Researcher: Which surface does the binder cover on this target, an anti-sigma factor antagonist from an Oscillospiraceae bacterium?

The target sequence is: MKMQKDVTFSENEKTLIAYIKCDIDHHTARRMREKIDSELFLKKPQLLIIDFSDVGFMDSSGLGLILGRVERATALRASVRVVGLSPTLMKLVRLAGIERVPNLSVSK

The starting antibody Fv is: VH: EVQLVESGGGLVQPGGSLRLSCAASGFTFSSRSMTWVRQAPGKGLEWVSVILASGYTYYADSVKGRFTISRHNSKNTLFLQMNSLRAEDTAVYYCARGGQIGEFDVWGQGTTVTVSS VL: DIQMTQSPSSLSASVGDRVTITCRASQSVLFFLNWYQQKPGKAPKLLIFATNFLETGAPSRFSGSGSGTDFTLTISSLQPEDFATYYCQQSLEGSLLTFGQGTKLEIK

In silico complex, binder last:
Amino acid sequence: MKMQKDVTFSENEKTLIAYIKCDIDHHTARRMREKIDSELFLKKPQLLIIDFSDVGFMDSSGLGLILGRVERATALRASVRVVGLSPTLMKLVRLAGIERVPNLSVSK
Amino acid sequence: EVQLVESGGGLVQPGGSLRLSCAASGFTFSSRSMTWVRQAPGKGLEWVSVILASGYTYYADSVKGRFTISRHNSKNTLFLQMNSLRAEDTAVYYCARGGQIGEFDVWGQGTTVTVSS
Amino acid sequence: DIQMTQSPSSLSASVGDRVTITCRASQSVLFFLNWYQQKPGKAPKLLIFATNFLETGAPSRFSGSGSGTDFTLTISSLQPEDFATYYCQQSLEGSLLTFGQGTKLEIK
């Protein structure tokens, strides 16, 4: 049986967009982390966008996914933007204080 | 209009097996995590197992290796196969639908499992 | 394992009273904390999710607060239909969910 896709990508000159396509738990977050880091290394964008529009479920692994990508992107001289959060997920991200982390913006 | 209906409970001897079903309606079943929660007589709620929309499954330590959660998405049905049953598995078993951060936003009425000699 | 401890275990109160119920986690669950009401012979019902979001259809007299390890459910003016058992539940990681032991609220 074919595994459900967890993340897909699009890019332009300087922007890489990672579209999260499944529930986020520690298993899927590990795979998403690996795929996003590989794309960051290969494409070396100026901006990584992580799009949460299709996320139906997220535990704390999703917060770690964001923070870890900020660390990785910073090392590669890229900034990070998170988009597509539902009202519930937006509130969690804001309450956790992660949008105050340097090199990260959170928008609709 | 969202409904969850459990079935398959009954009286079983220790060491026996039982399969519970949960029929779901009124929502896109395949897109939601589904959970079993049990409640022993006079006791509190105990999480048993979850199956995510991704297909990953997790179990409470007390049932790991004995219980198997599964789903049939085209039939809107959740299952719990319970093997090697023990007296402490006696409970009402609820089917619950998962929300966005692991809350249980819809519950069935429960089905009763009694494990007794 | 994350243990969830509710206080008090039982409580007697009168209609119109302000009631508070606390839930303490053995380690931080961030904001992944949910509250349920259960009446005798009935399934539990979600009241509050993500610490302080009121579930659709839940009465506005219910509110939640807290973060990390310490959480509170408040009923601003107790109604006859609020006599029930209340449970907190943490959902920090989808691999292990746990409930508090419950708080029984009885009529005085």

Modeller: It covers a patch of loops and helices, including Asp23 to Arg31, Val55 to Leu63 and Ser86 to Leu95. Target residues have no prefix, while H: and L: mark the antibody's heavy and light chains, each numbered sequentially. All structures and outcomes here are model predictions, plausible but unverified by measurement.

Researcher: The first round puts isoleucine in place of L:Phe32, a CDR-L1 residue resting against Asp59, Ser60, Leu63 and Leu92. Is that likely to strengthen binding?

Modeller: No, it probably weakens it greatly, and the model cannot place the variant reliably. Isoleucine is still hydrophobic, but presumably cannot span this patch as a flat ring does. The starting design remains our baseline, the best so far.

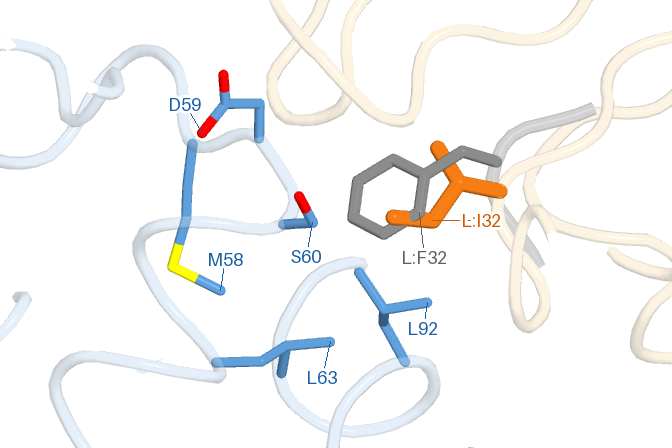
Isoleucine in place of L:Phe32 near Asp59, Ser60, Leu63 and Leu92, with the old side chain gray, the new one orange and target residues blue. In every panel, a dashed line is a polar contact in that particular model; a bond that most other predictions lack is treated as absent in the text.

Researcher: Next is methionine in place of L:Leu92 in CDR-L3, which touches Ser60 and hydrogen-bonds to it through its backbone. Does this variant retain less predicted affinity than the baseline?

Modeller: No, about the same, so the baseline stays. The Ser60 contacts persist, probably because backbone bonds depend little on the side chain. Elsewhere, L:Phe31 gains contact with Ala96, and H:Tyr56 stops leaning on Arg31.

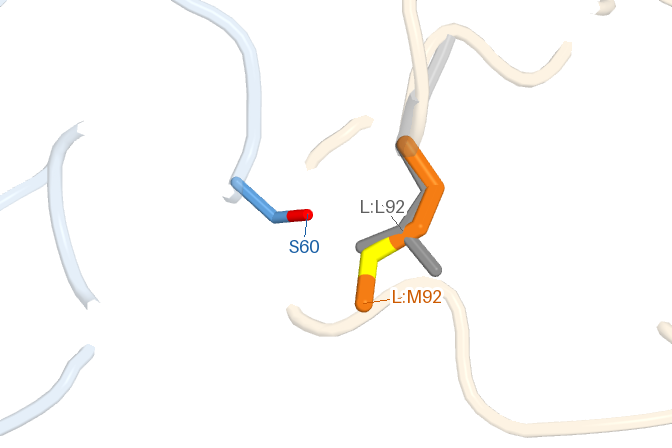
Methionine in place of L:Leu92, beside Ser60.

Researcher: I'm tempted to drop tyrosine in place of L:Phe31, whose ring lies against Leu95. Would that mean missing a better binder?

Modeller: No, it is predicted to bind about equally well, and is not carried forward. Tyrosine keeps the Leu95 contact, reaches Ala96 and hydrogen-bonds to the Leu95 backbone. That bond may merely repay the cost of taking the hydroxyl out of water.

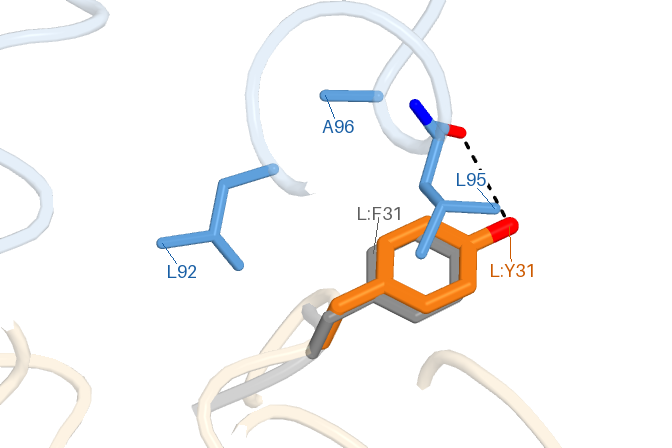
Tyrosine in place of L:Phe31, with Leu92, Leu95 and Ala96.

Researcher: Consider leucine in place of H:Ile101, which touches Leu92 from CDR-H3, together with valine in place of L:Phe32, the ring over Asp59, Ser60, Leu63 and Leu92. Does the pair leave affinity intact?

Modeller: No, predicted affinity drops sharply, and no dependable binding position emerges. Both mutations reshape the hydrophobic cover over Leu92. Losing the ring again could be enough, but their effects cannot be separated.

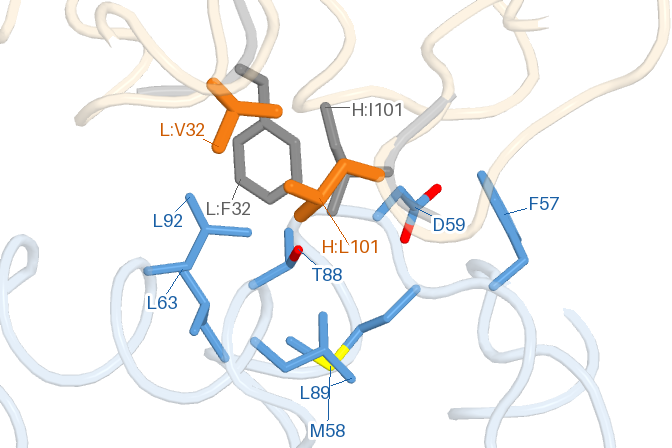
Leucine in place of H:Ile101 and valine in place of L:Phe32, overlaid on the earlier pose near Phe57, Asp59, Leu63 and Leu92.

Researcher: Back at the Leu95 contact, does valine in place of L:Phe31 weaken binding?

Modeller: No, it is predicted to strengthen it, and this becomes the baseline. Valine still touches Leu95, so the contacts alone don't explain the gain. A compact hydrophobic group may sit more comfortably here than either aromatic ring.

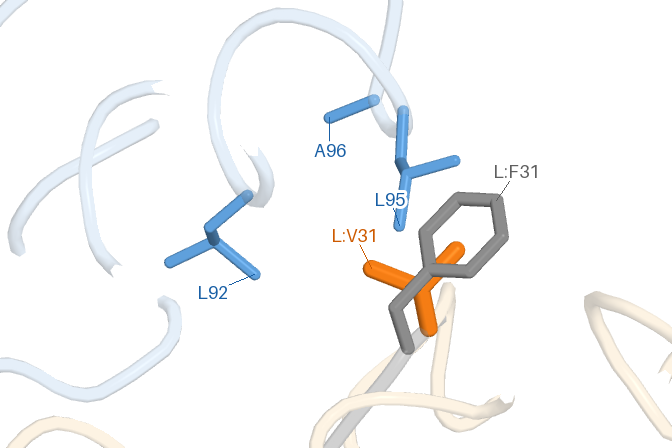
Valine in place of L:Phe31, with Leu92, Leu95 and Ala96.

Researcher: In CDR-H2, H:Tyr58 hydrogen-bonds to Asp25 and lies along Asp25, His26 and His27. Does aspartate in place of H:Tyr58 make the binder stickier?

Modeller: No, it is computed to be about equally sticky, so the baseline holds. Aspartate makes no lasting target contact, and H:Leu52, H:Ala53 and H:Tyr56 lose contacts with Phe57, Asp23 and Thr28, respectively. These interactions may contribute less than their appearance suggests.

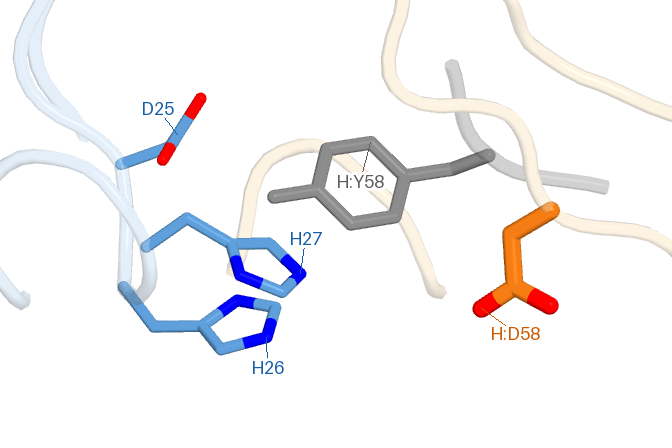
Aspartate in place of H:Tyr58, with Asp25, His26 and His27.

Researcher: Another round combines arginine in place of H:Tyr56 with aspartate in place of H:Gln100. The tyrosine touches His27, Thr28 and Arg31, hydrogen-bonding to the last. The glutamine bonds to Ser86 and the Met58 backbone, and touches Thr88 and Leu89. Is stronger binding likely?

Modeller: No, probably much weaker binding, so both are set aside. Arginine keeps His27 but brings positive charge near Arg31, while H:Leu52 loses Asp25 and H:Tyr58 loses His26. Aspartate keeps the glutamine's contacts, though partly burying its charge may be costly. Either mutation could contribute.

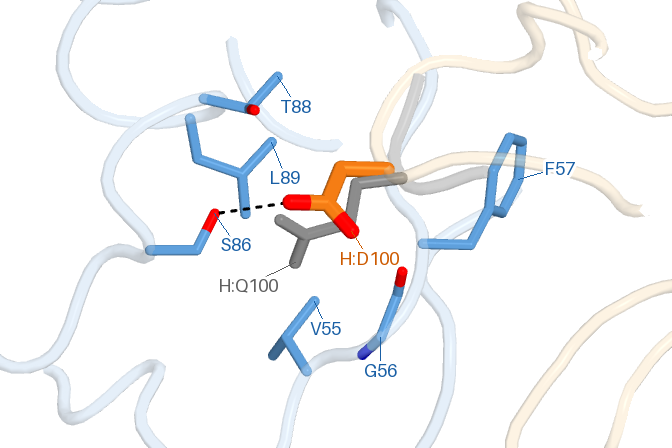
Aspartate in place of H:Gln100, with Val55, Gly56, Phe57, Ser86, Thr88 and Leu89.

Researcher: L:Leu30 only grazes Ser60 and Leu63. With histidine in place of L:Leu30, does the binder retain less affinity?

Modeller: Yes, the model expects less, so leucine stays. Histidine finds no stable target contact. Leucine may supply a little hydrophobic cover, or support the loop carrying L:Phe32, in a way the polar ring cannot.

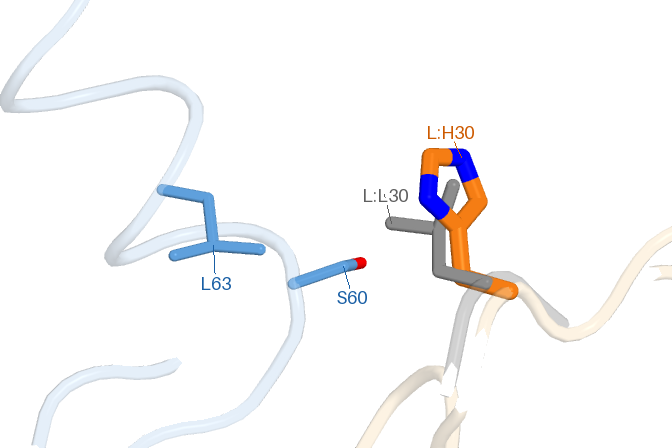
Histidine in place of L:Leu30, with Ser60 and Leu63.

Researcher: I'm inclined to skip phenylalanine in place of L:Ser91 combined with proline in place of L:Gly94. The serine brushes Asp59, and the glycine's backbone hydrogen-bonds to it. Would I miss a better binder?

Modeller: No, drop it; predicted binding declines steeply. Phenylalanine reaches Phe57, and H:Ile101 gains Thr88, but proline touches Asp59 without the hydrogen bond. H:Ala53 also loses its Asp23 bond, and H:Tyr58 stops lying against Asp25. Proline has no backbone NH to donate, which may matter, although the added ring could also crowd the loop.

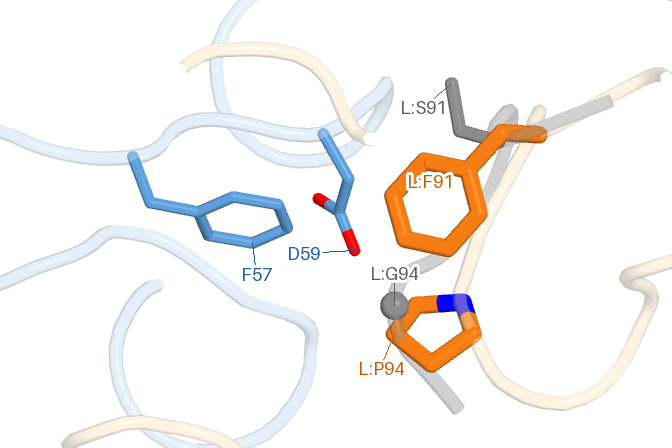
Phenylalanine in place of L:Ser91 and proline in place of L:Gly94, with Phe57 and Asp59.

Researcher: Does serine in place of H:Gln100, the residue contacting Met58, Ser86, Thr88 and Leu89, leave affinity intact?

Modeller: Yes, predicted affinity is essentially intact, and the baseline is unchanged. Serine keeps the Met58 backbone bond and the Thr88 contact, and bonds to the Gly56 backbone. Ser86 and Leu89 are lost, as are the H:Leu52 contact with Phe57 and the H:Ala53 bond to Asp23. The backbone pairing may matter more than side-chain length.

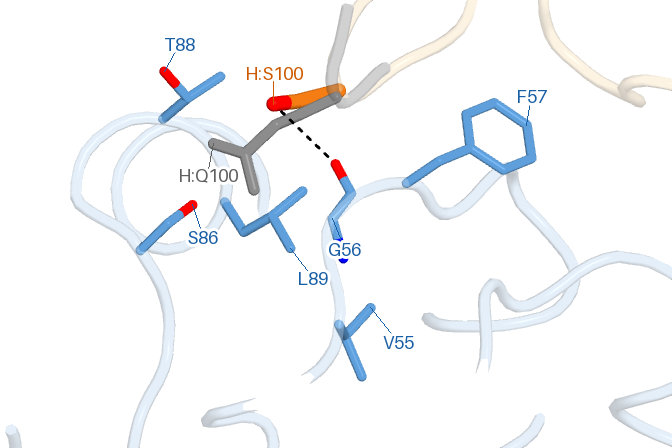
Serine in place of H:Gln100, with Val55, Gly56, Phe57, Ser86, Thr88 and Leu89.

Researcher: In CDR-L2, L:Ala50 just reaches Leu95. Does aspartate in place of L:Ala50 weaken binding?

Modeller: Yes, severely by prediction, leaving no trustworthy pose, so alanine stays. A carboxylate beside this leucine-rich helix would probably give up water without finding a partner.

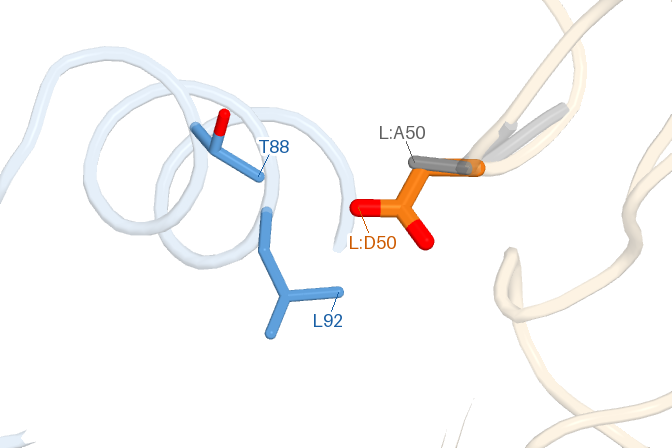
Aspartate in place of L:Ala50, overlaid on the earlier pose near Thr88 and Leu92.

Researcher: Now take arginine in place of H:Ser54, which skims Asp23, plus arginine in place of H:Tyr56, which contacts His27, Thr28 and Arg31. Is the binder stickier?

Modeller: Yes, it is predicted to be stickier, and the pair enters the baseline. H:Arg54 forms a salt bridge with Asp6, bonds to the Lys5 and Lys21 backbones, and touches Gln4 and Cys22. H:Arg56 forms a salt bridge with Asp25 and keeps His27, though it remains near Arg31. Pairing with the aspartates plausibly outweighs that repulsion and the contacts that H:Leu52, H:Ala53 and H:Tyr58 lose with Phe57, Asp23 and Asp25. Neither arginine appears alone, so the credit is shared.

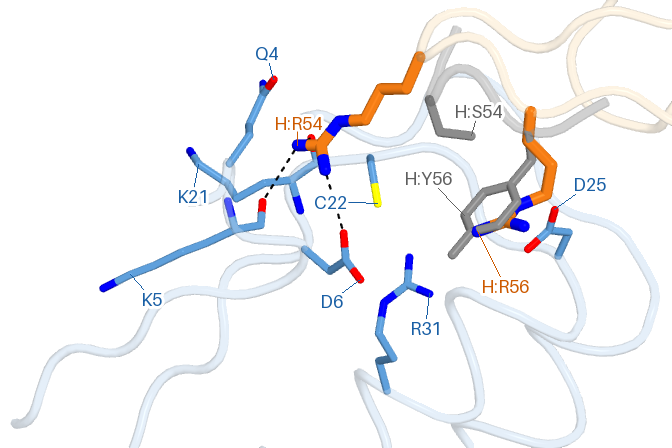
Arginines in place of H:Ser54 and H:Tyr56, with Gln4, Lys5, Asp6, Lys21, Cys22, Asp25 and Arg31.

Researcher: What about lysine in place of H:Leu52, now only brushing Asp23 and Asp25, with glutamate in place of L:Phe32, which covers Asp59, Ser60, Leu63 and Leu92? Is that likely to strengthen binding?

Modeller: No, it probably weakens it drastically, and the model finds no convincing complex, so neither is kept. Glutamate would bring negative charge beside Asp59 and two leucines, a likely mismatch. The lysine's own effect is unknown.

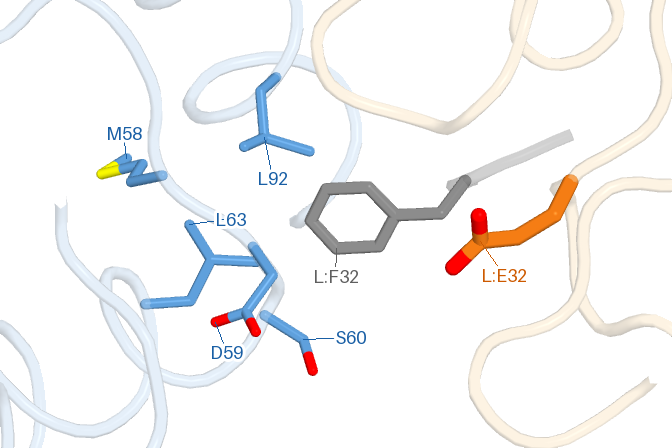
Glutamate in place of L:Phe32, with Met58, Asp59, Ser60, Leu63 and Leu92.

Researcher: In the current baseline, L:Asn52 of CDR-L2 makes only glancing contact with Leu95. Does methionine in place of L:Asn52 leave less affinity?

Modeller: No, the variant is expected to hold more, and becomes the baseline. Methionine settles against Leu95, where its flexible, nonpolar chain probably suits the surface better than a polar amide.

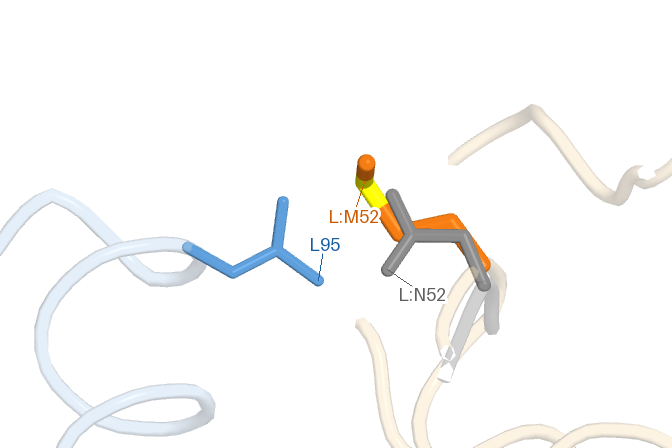
Methionine in place of L:Asn52, beside Leu95.

Researcher: I'm tempted to omit asparagine in place of H:Gly99 together with methionine in place of H:Ile101. The glycine grazes Gly56 and Phe57, and the isoleucine meets Leu92. Would I lose a better binder?

Modeller: No, predicted binding falls a long way. Asparagine only brushes Phe57, methionine still meets Leu92, and the framework residue L:Phe49 loses Thr88. These small shifts hardly explain the drop; either mutation might disturb the shape of CDR-H3.

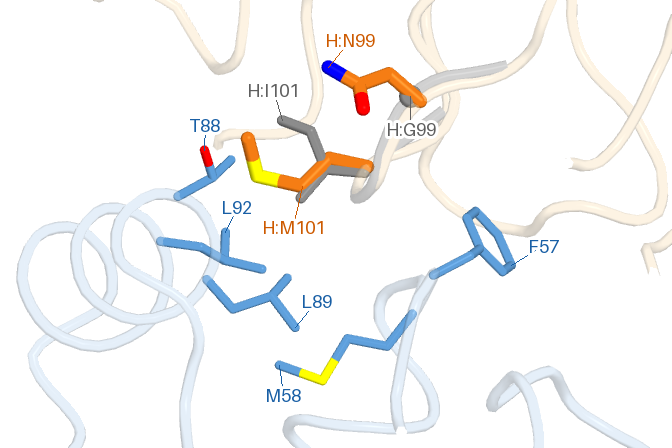
Asparagine in place of H:Gly99 and methionine in place of H:Ile101, with Phe57, Met58, Thr88, Leu89 and Leu92.

Researcher: Which design comes out best overall?

Modeller: The one carrying L:Val31, H:Arg54, H:Arg56 and L:Met52. It has a confidently modelled interface and is predicted to bind far better than the start.

Its sequence is: VH: EVQLVESGGGLVQPGGSLRLSCAASGFTFSSRSMTWVRQAPGKGLEWVSVILARGRTYYADSVKGRFTISRHNSKNTLFLQMNSLRAEDTAVYYCARGGQIGEFDVWGQGTTVTVSS VL: DIQMTQSPSSLSASVGDRVTITCRASQSVLVFLNWYQQKPGKAPKLLIFATMFLETGAPSRFSGSGSGTDFTLTISSLQPEDFATYYCQQSLEGSLLTFGQGTKLEIK

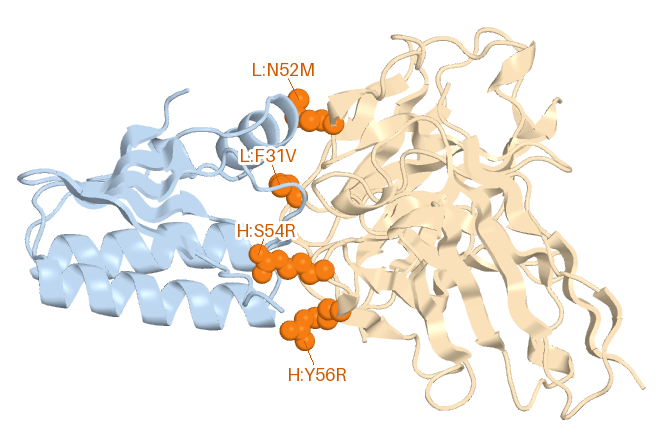
The whole final complex, with the target pale blue, the binder pale orange and the side chains that differ from the start as orange spheres.

Researcher: So what does this target want from a binder?

Modeller: The predictions favor hydrophobic cover over Leu63, Leu92 and Leu95: the aromatic ring of L:Phe32, compact L:Val31 and flexible L:Met52, with H:Ile101, L:Leu30 and L:Ala50 retained. Near Asp6 and Asp25, they favor H:Arg54 and H:Arg56 together. They also support preserving the backbone bonds from H:Gln100 to Met58, L:Leu92 to Ser60 and L:Gly94 to Asp59. Serine is tolerated in place of H:Gln100, methionine in place of L:Leu92 and aspartate in place of H:Tyr58, without predicted gain.

They argue against removing the L:Phe32 ring or putting charged or polar groups at L:Ala50 and L:Leu30. Less certainly, because those mutations come in pairs, they discourage aspartate at H:Gln100 and adding bulk or rigidity at H:Gly99, L:Ser91 and L:Gly94.